# Nanobody substitutions against the UPF0201 protein GKC02_04435

The target was the archaeal UPF0201 protein GKC02_04435.

Target sequence: MPQVTVRVSCFPTEDPEKVKQAILNIFPGSAFEKGETGYFAKTTSLERFKEVLRDLRILDTARTRLLKGREGNRTAFALNKQVAYVGKVSFVEERLALGSIDVVIDDVELGAVIDDIAPKTVDGEIP

Starting nanobody, numbered sequentially: EVQLVESGGGVVQPGGSLRLSCVASRISKGPHVLAWYRQTPGNQRDWLATIFTGKQAFYADSVKGRFTVSRDNAKNTVYLQMNSLRPEDTALYYCRDEFPLYWGQGTLVTVSS

The two are predicted to dock like this:
Amino acid sequence: MPQVTVRVSCFPTEDPEKVKQAILNIFPGSAFEKGETGYFAKTTSLERFKEVLRDLRILDTARTRLLKGREGNRTAFALNKQVAYVGKVSFVEERLALGSIDVVIDDVELGAVIDDIAPKTVDGEIP
Amino acid sequence: EVQLVESGGGVVQPGGSLRLSCVASRISKGPHVLAWYRQTPGNQRDWLATIFTGKQAFYADSVKGRFTVSRDNAKNTVYLQMNSLRPEDTALYYCRDEFPLYWGQGTLVTVSS
Repeated sequence: MPQVTVRVSCFPTEDPEKVKQAILNIFPGSAFEKGETGYFAKTTSLERFKEVLRDLRILDTARTRLLKGREGNRTAFALNKQVAYVGKVSFVEERLALGSIDVVIDDVELGAVIDDIAPKTVDGEIP
Repeated sequence: EVQLVESGGGVVQPGGSLRLSCVASRISKGPHVLAWYRQTPGNQRDWLATIFTGKQAFYADSVKGRFTVSRDNAKNTVYLQMNSLRPEDTALYYCRDEFPLYWGQGTLVTVSS
């Protein structure tokens, strides 16, 4: 069962409920803990994340990012907070002082998890 | 620069217990999500447990009910209490902050008769 760990910044001028909603739009059912500068979250579900990637037709980009962040049975990547608030996914390539949703996925069969989330496509279609 | 030092490994009989420690040095202010991983020879490092700064803990199914993670925030130390140890728990055990990149040397646990 995949383990998803999330960290998100929440600046003093941001609405904490909107920041939490951005996470829930992509990872519904997450358990939250307030941190000093934002929130941490944990979930075992990737189903909504998977659906959004397909709806946006960004499986190739997602696969590239999941593989780029991979170290063994763990992968790490970052998502845009404002895009997540509207229920969409945009990967952040550089972690500058812009704030992001940082995500880690752990699974003993991570290769299969990545293939399920973001399978290879042929001419923009899943074979 | 954060340094994580694992200790407490050793040799123990099946059914025994062992407590691992992970001391984080040079941690800047702010909360950290710390996790335990283990690696058997020829295999990848596998996630075991995560603990939030507020002490909420999460466990892999393979160790749930046998392992307990805890933390002492004043000492920047995380503990892994391992009970009912089995030969398949023999591994190098690592402590890691989930969002920086560094691995330590690990601490070896051997479970054998």

All structures and outcomes came from computational prediction, and none was measured in a laboratory.

## Gly30→Ser/Val33→Thr/Arg96→Lys

Predicted binding was weaker. In the starting binder's CDR1, the Gly30 backbone hydrogen-bonded to target Glu36 and Val33 lay against target Phe40, while Arg96 in CDR3 formed a salt bridge with target Glu71. Threonine's polarity or lysine's shorter reach may have been unfavourable, but the mutant could not be placed reliably.

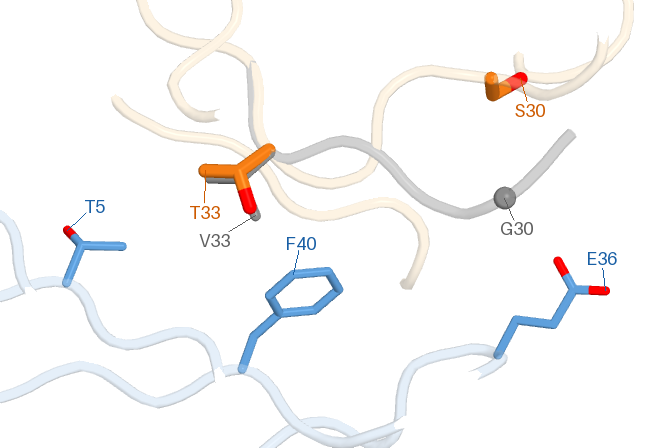
Val33→Thr and Gly30→Ser near target Glu36 and Phe40, with old side chains gray, new ones orange and target residues blue. These views use one predicted model apiece and draw its polar contacts as dashes; the description keeps to bonds found in a majority of the models.

## Phe52→Tyr/Phe99→Gln

This mutant was also predicted to bind more weakly, and its orientation was uncertain. Phe52 in CDR2 had covered target Glu33, Phe40, Ala41 and Lys42, and Phe99 in CDR3 had covered target Thr5, Val6, Arg7, Asp102 and Val104. Both substitutions added polarity where a nonpolar ring probably suited the strand surface.

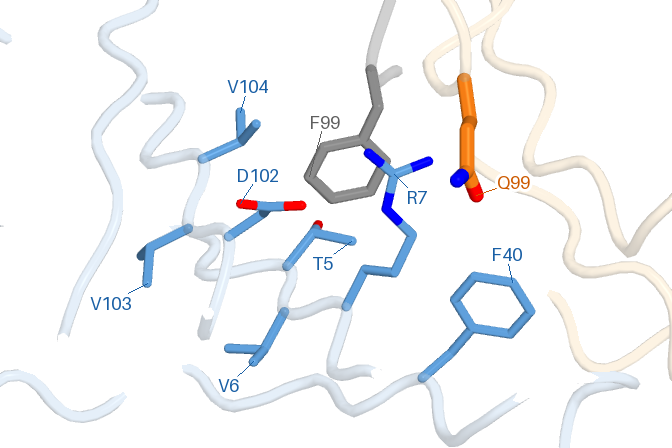
Phe99→Gln near target Thr5, Val6, Arg7 and Val104, overlaid on the earlier pose.

## Pro31→Asn/Glu98→Val

Predicted binding hardly changed, and the starting design was kept. In CDR1, Pro31 had touched target Gly35, Glu36 and Phe40; asparagine retained only Glu36, and binder Gly30 lost its hydrogen bond. In CDR3, valine gave up the salt bridge to target Arg74 but bonded to it through the backbone and met target Thr5 and Val104. It also removed a negative charge near target Asp106, so gains and losses may have cancelled.

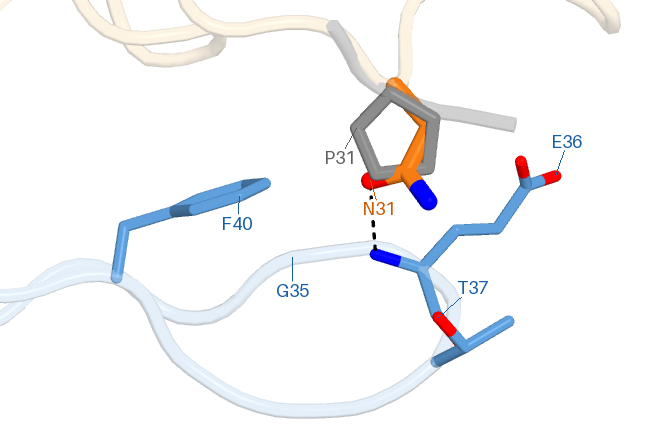
Pro31→Asn beside target Gly35, Glu36, Thr37 and Phe40.

## Phe58→Tyr/Glu98→Thr

The pair weakened predicted binding. Phe58 in CDR2 had rested on target Lys42, and threonine could not reproduce the salt bridge from Glu98 to target Arg74. Without a dependable pose, the cause remained unclear.

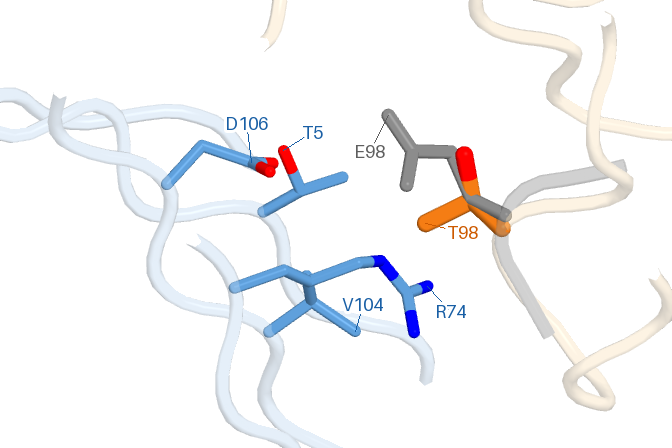
Glu98→Thr near target Thr5, Arg74, Val104 and Asp106.

## Val33→Met/Phe52→Asn

Predicted binding was much weaker, and no convincing complex emerged. Both original side chains had contacted target Phe40. Methionine may have crowded this patch, while the small, polar asparagine probably could not replace the broad face of Phe52.

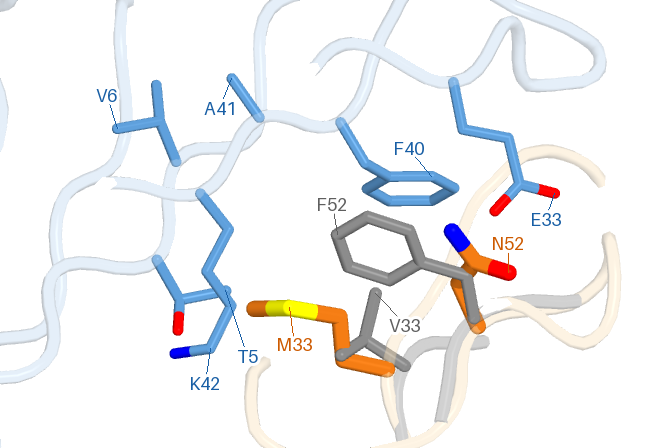
Phe52→Asn and Val33→Met around target Phe40, overlaid on the earlier pose.

## Pro31→Gly/Phe58→Tyr

These substitutions left predicted binding about level and were not retained. Tyr58 lay against target Lys42 as phenylalanine had, suggesting room for a hydroxyl. Gly31 only grazed target Phe40, while binder Gly30 lost its bond to target Glu36 and binder Phe52 left target Ala41, apparently at little net cost.

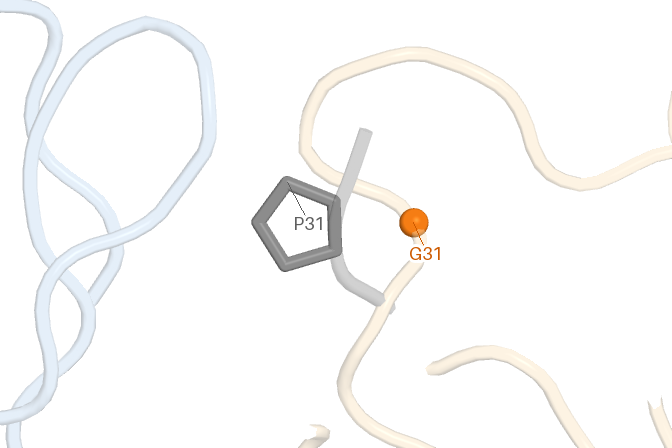
Pro31→Gly, with the earlier binder overlaid on the new pose.

## Thr50→Ser/Thr53→Ser/Gly54→Lys

This CDR2 mutant showed far weaker predicted binding and had no trustworthy pose. Thr50 and Thr53 had been marginal contacts for target Lys42 and Glu33, respectively, whereas the Gly54 backbone hydrogen-bonded to Glu33. Lysine offered a complementary charge, but the loop may have depended on glycine's conformational freedom.

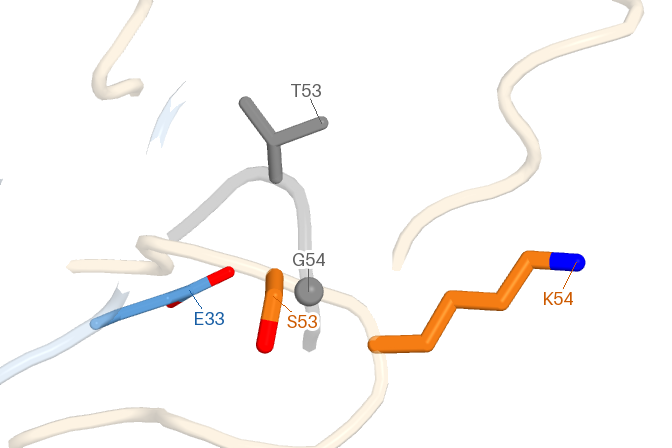
Thr53→Ser and Gly54→Lys beside target Glu33, overlaid on the earlier pose.

## Gly30→Arg/Lys55→Gly

Predicted binding was stronger, making this the best design so far. Neither Arg30 in CDR1 nor Gly55 in CDR2 touched the target consistently. The bond from position 30 to target Glu36 disappeared, as did binder Pro31's contacts with target Gly35 and Glu36. However, binder Thr53 gained a hydrogen bond to target Glu33, which Lys55 had only brushed. Glycine may have let CDR2 settle against that strand.

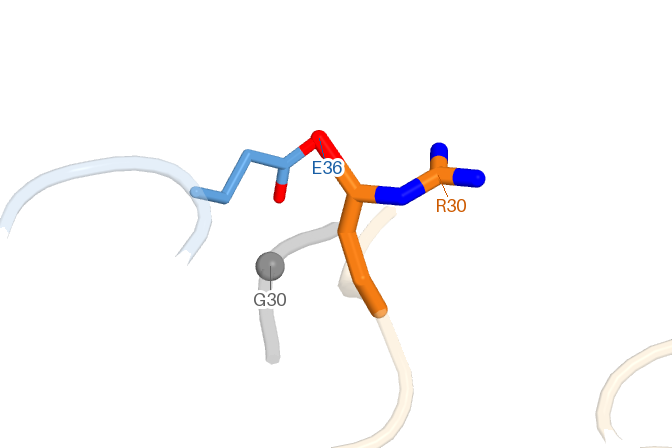
Gly30→Arg beside target Glu36.

## Pro31→Asn/Thr53→Pro/Leu101→Pro

Predicted binding strengthened again, and all three substitutions were carried forward. Pro31 had by now disengaged, whereas Asn31 hydrogen-bonded to target Thr37 and the backbone of target Glu36, and touched target Phe40. Pro53 exchanged threonine's bonds to target Glu33 for nonpolar contact with Phe40. In CDR3, Pro101 just reached target Arg74, where leucine had made no lasting contact.

Elsewhere, binder Trp47 met target Lys42, Gln56 bonded to the backbone of target Phe32, and Arg96 regained its salt bridge to target Glu71. The benefit may therefore have come from a broader reseating of the binder.

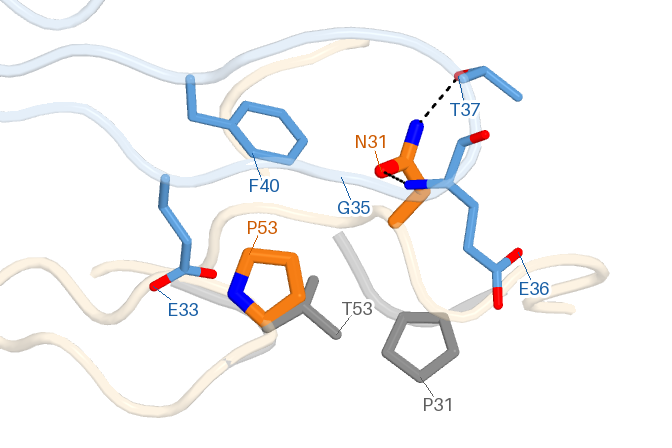
Pro31→Asn and Thr53→Pro near target Glu33, Glu36, Thr37 and Phe40, with the earlier binder overlaid on the new pose.

## Gly54→Lys/Ala57→Thr/Phe58→Met

Binding was predicted to be weaker than for the best design so far. Within CDR2, Lys54 kept the backbone bond to target Glu33 and leaned against it, and Thr57 added a backbone bond to target Lys42. Met58 kept Lys42 but traded target Ala31 for Gln3. Framework residues Tyr37, Gln44 and Asp46 lost packing with target Asp106, Asn73 and Val108, respectively, which perhaps outweighed the local gains.

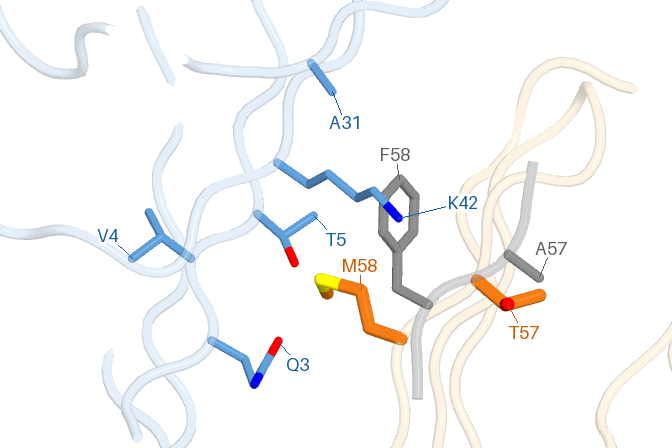
Phe58→Met and Ala57→Thr near target Gln3, Ala31 and Lys42.

## Gly54→Lys/Phe58→Met

Predicted binding fell far below that of the best design so far. Lys54 behaved as before, but Met58 touched only target Lys42. The framework again lost packing with target Asn73 and Val108, and binder Asn31 lost its bond to target Thr37. The preceding mutant differed only by Ala57→Thr, which thus appeared to soften the loss, possibly through its backbone bond.

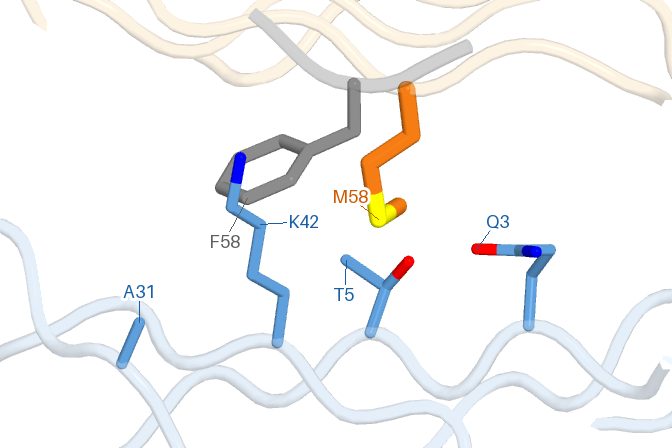
Phe58→Met near target Gln3, Thr5, Ala31 and Lys42.

## Arg30→Ile/Phe58→Leu/Arg96→His

A large drop in predicted binding followed, with no reliable placement. Arg30 had only skimmed target Glu36, but Phe58 had spanned target Ala31 and Lys42, and Arg96 had paired with target Glu71 while lying against target Arg74. Leucine lacks a flat ring, and histidine is short and mostly uncharged, so either could have contributed.

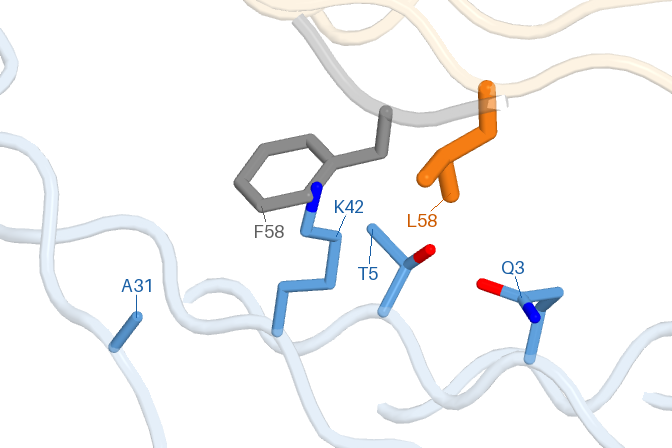
Phe58→Leu near target Ala31 and Lys42.

## Thr50→Val/Gly55→Arg/Gln56→Ser

This CDR2 mutant gave stronger predicted binding and became the best design so far. Val50 preserved threonine's contact with target Lys42, plausibly suiting its hydrocarbon stem. Arg55 made a backbone bond to target Glu33, which glycine had scarcely reached. Ser56 replaced glutamine's bond to target Phe32 with backbone and side-chain bonds to Glu33, and binder Phe52 extended to target Thr5. A closer fit around Glu33 was a likely explanation.

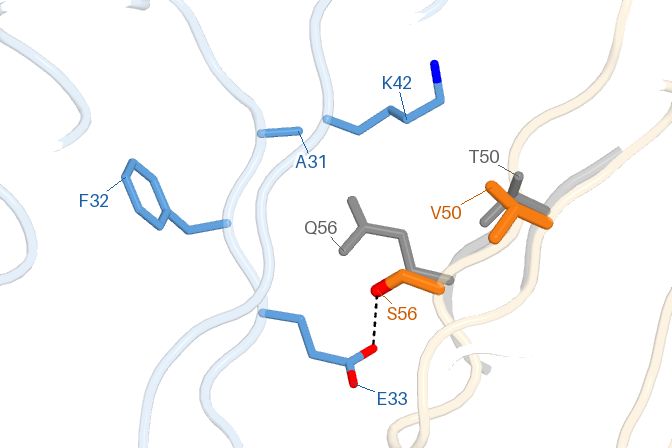
Gln56→Ser and Thr50→Val near target Phe32, Glu33 and Lys42.

## Gly54→Lys/Arg55→Gly/Glu98→Thr

Together these changes weakened predicted binding. Positions 54 and 55 both kept their backbone bonds to target Glu33. Thr98 touched target Thr5 and Val104 and bonded to target Arg74 through its backbone, but the salt bridge was gone. That loss was a doubtful explanation on its own, since the earlier Val98 mutant had held level; Lys54, by contrast, had appeared only in mutants predicted to be weaker.

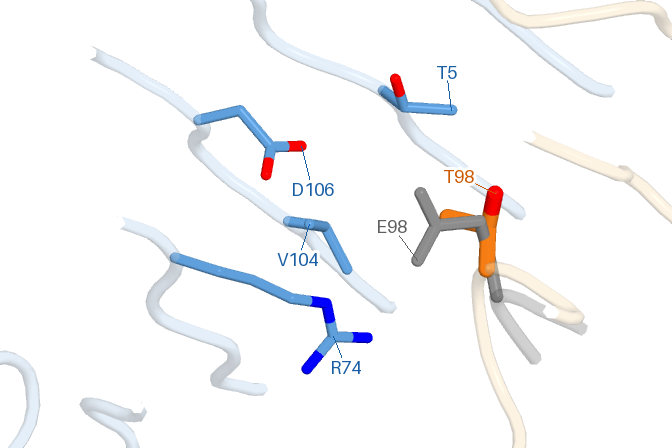
Glu98→Thr near target Thr5, Arg74, Val104 and Asp106.

## Arg55→Gly/Pro100→Arg

Predicted binding was stronger, and both substitutions were kept. Gly55 maintained the backbone bond to target Glu33, which evidently needed no arginine side chain. In CDR3, Pro100 had grazed target Arg7, whereas Arg100 made no persistent contact, and binder Phe99 lost a backbone bond to Arg7. Framework Tyr37 and Trp103 gained packing with target Arg74 and Glu71, respectively. The substituted residues' own contacts did not explain the improvement.

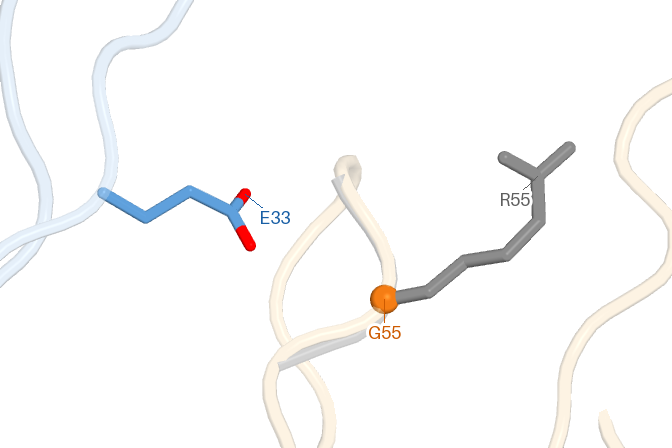
Arg55→Gly beside target Glu33.

## Phe52→Arg/Phe99→Val

Predicted binding weakened sharply, and the mutant's position was unresolved. Arginine brought a positive charge to the site near target Phe40 and Lys42, while valine was probably too small to span the surface from target Thr5 to Val104. As in the earlier Phe52→Tyr/Phe99→Gln mutant, the two effects could not be separated.

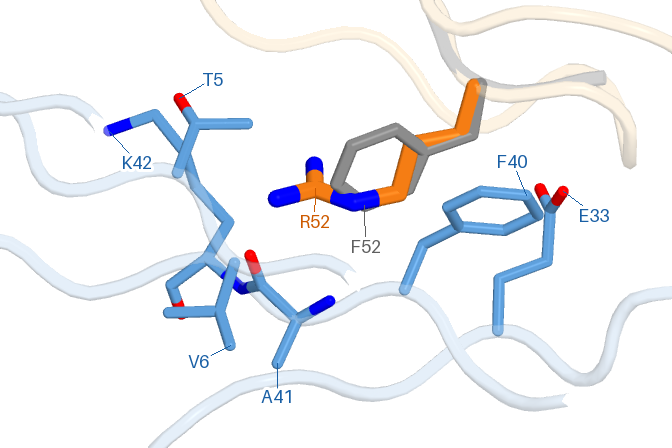
Phe52→Arg near target Glu33, Phe40 and Lys42, overlaid on the earlier pose.

## The final design and the target's preferences

The best design overall carried Gly30→Arg/Pro31→Asn/Thr50→Val/Thr53→Pro/Lys55→Gly/Gln56→Ser/Pro100→Arg/Leu101→Pro. Its interface was modelled with confidence, and its predicted binding was far stronger than at the start.

Final sequence: EVQLVESGGGVVQPGGSLRLSCVASRISKRNHVLAWYRQTPGNQRDWLAVIFPGGSAFYADSVKGRFTVSRDNAKNTVYLQMNSLRPEDTALYYCRDEFRPYWGQGTLVTVSS

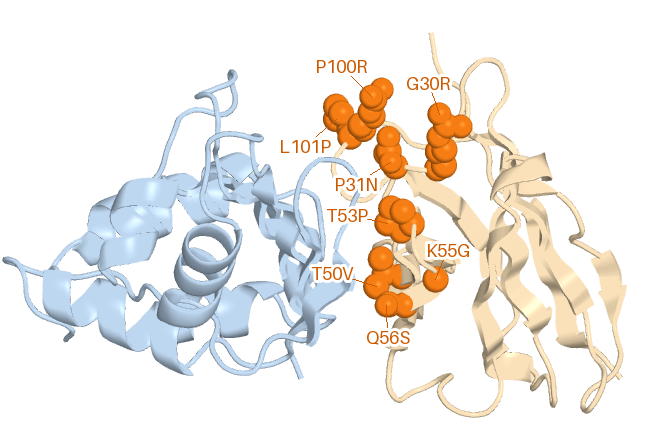
The final complex, with the target pale blue, the binder pale orange and side chains that differ from the start as orange spheres.

The predictions favoured aromatic cover of the target's strands: binder Phe52 over target Phe40 to Lys42, Phe99 over Thr5 to Arg7 and Val104, and a ring at position 58 against Lys42. Small nonpolar side chains at binder positions 33, 50 and 53 completed the packing around target Phe40 and Lys42. Target Glu33 was best served by a compact Gly54, Gly55 and Ser56 segment offering hydrogen bonds, mainly from its backbone.

Polar partners surrounded this core. In the final model, binder Arg30 and Asn31 engaged target Glu36, Arg96 paired with target Glu71, and Glu98 paired with target Arg74. Framework Tyr37, Gln44, Asp46, Trp47 and Trp103 extended the interface over target Glu71 to Arg74, Asp106 and Val108.

Although these substitutions were tested only in combination, the predictions argued against replacing binder Phe52, Phe99, Val33 or Arg96, removing the ring at position 58, or introducing lysine at 54 or threonine at 98.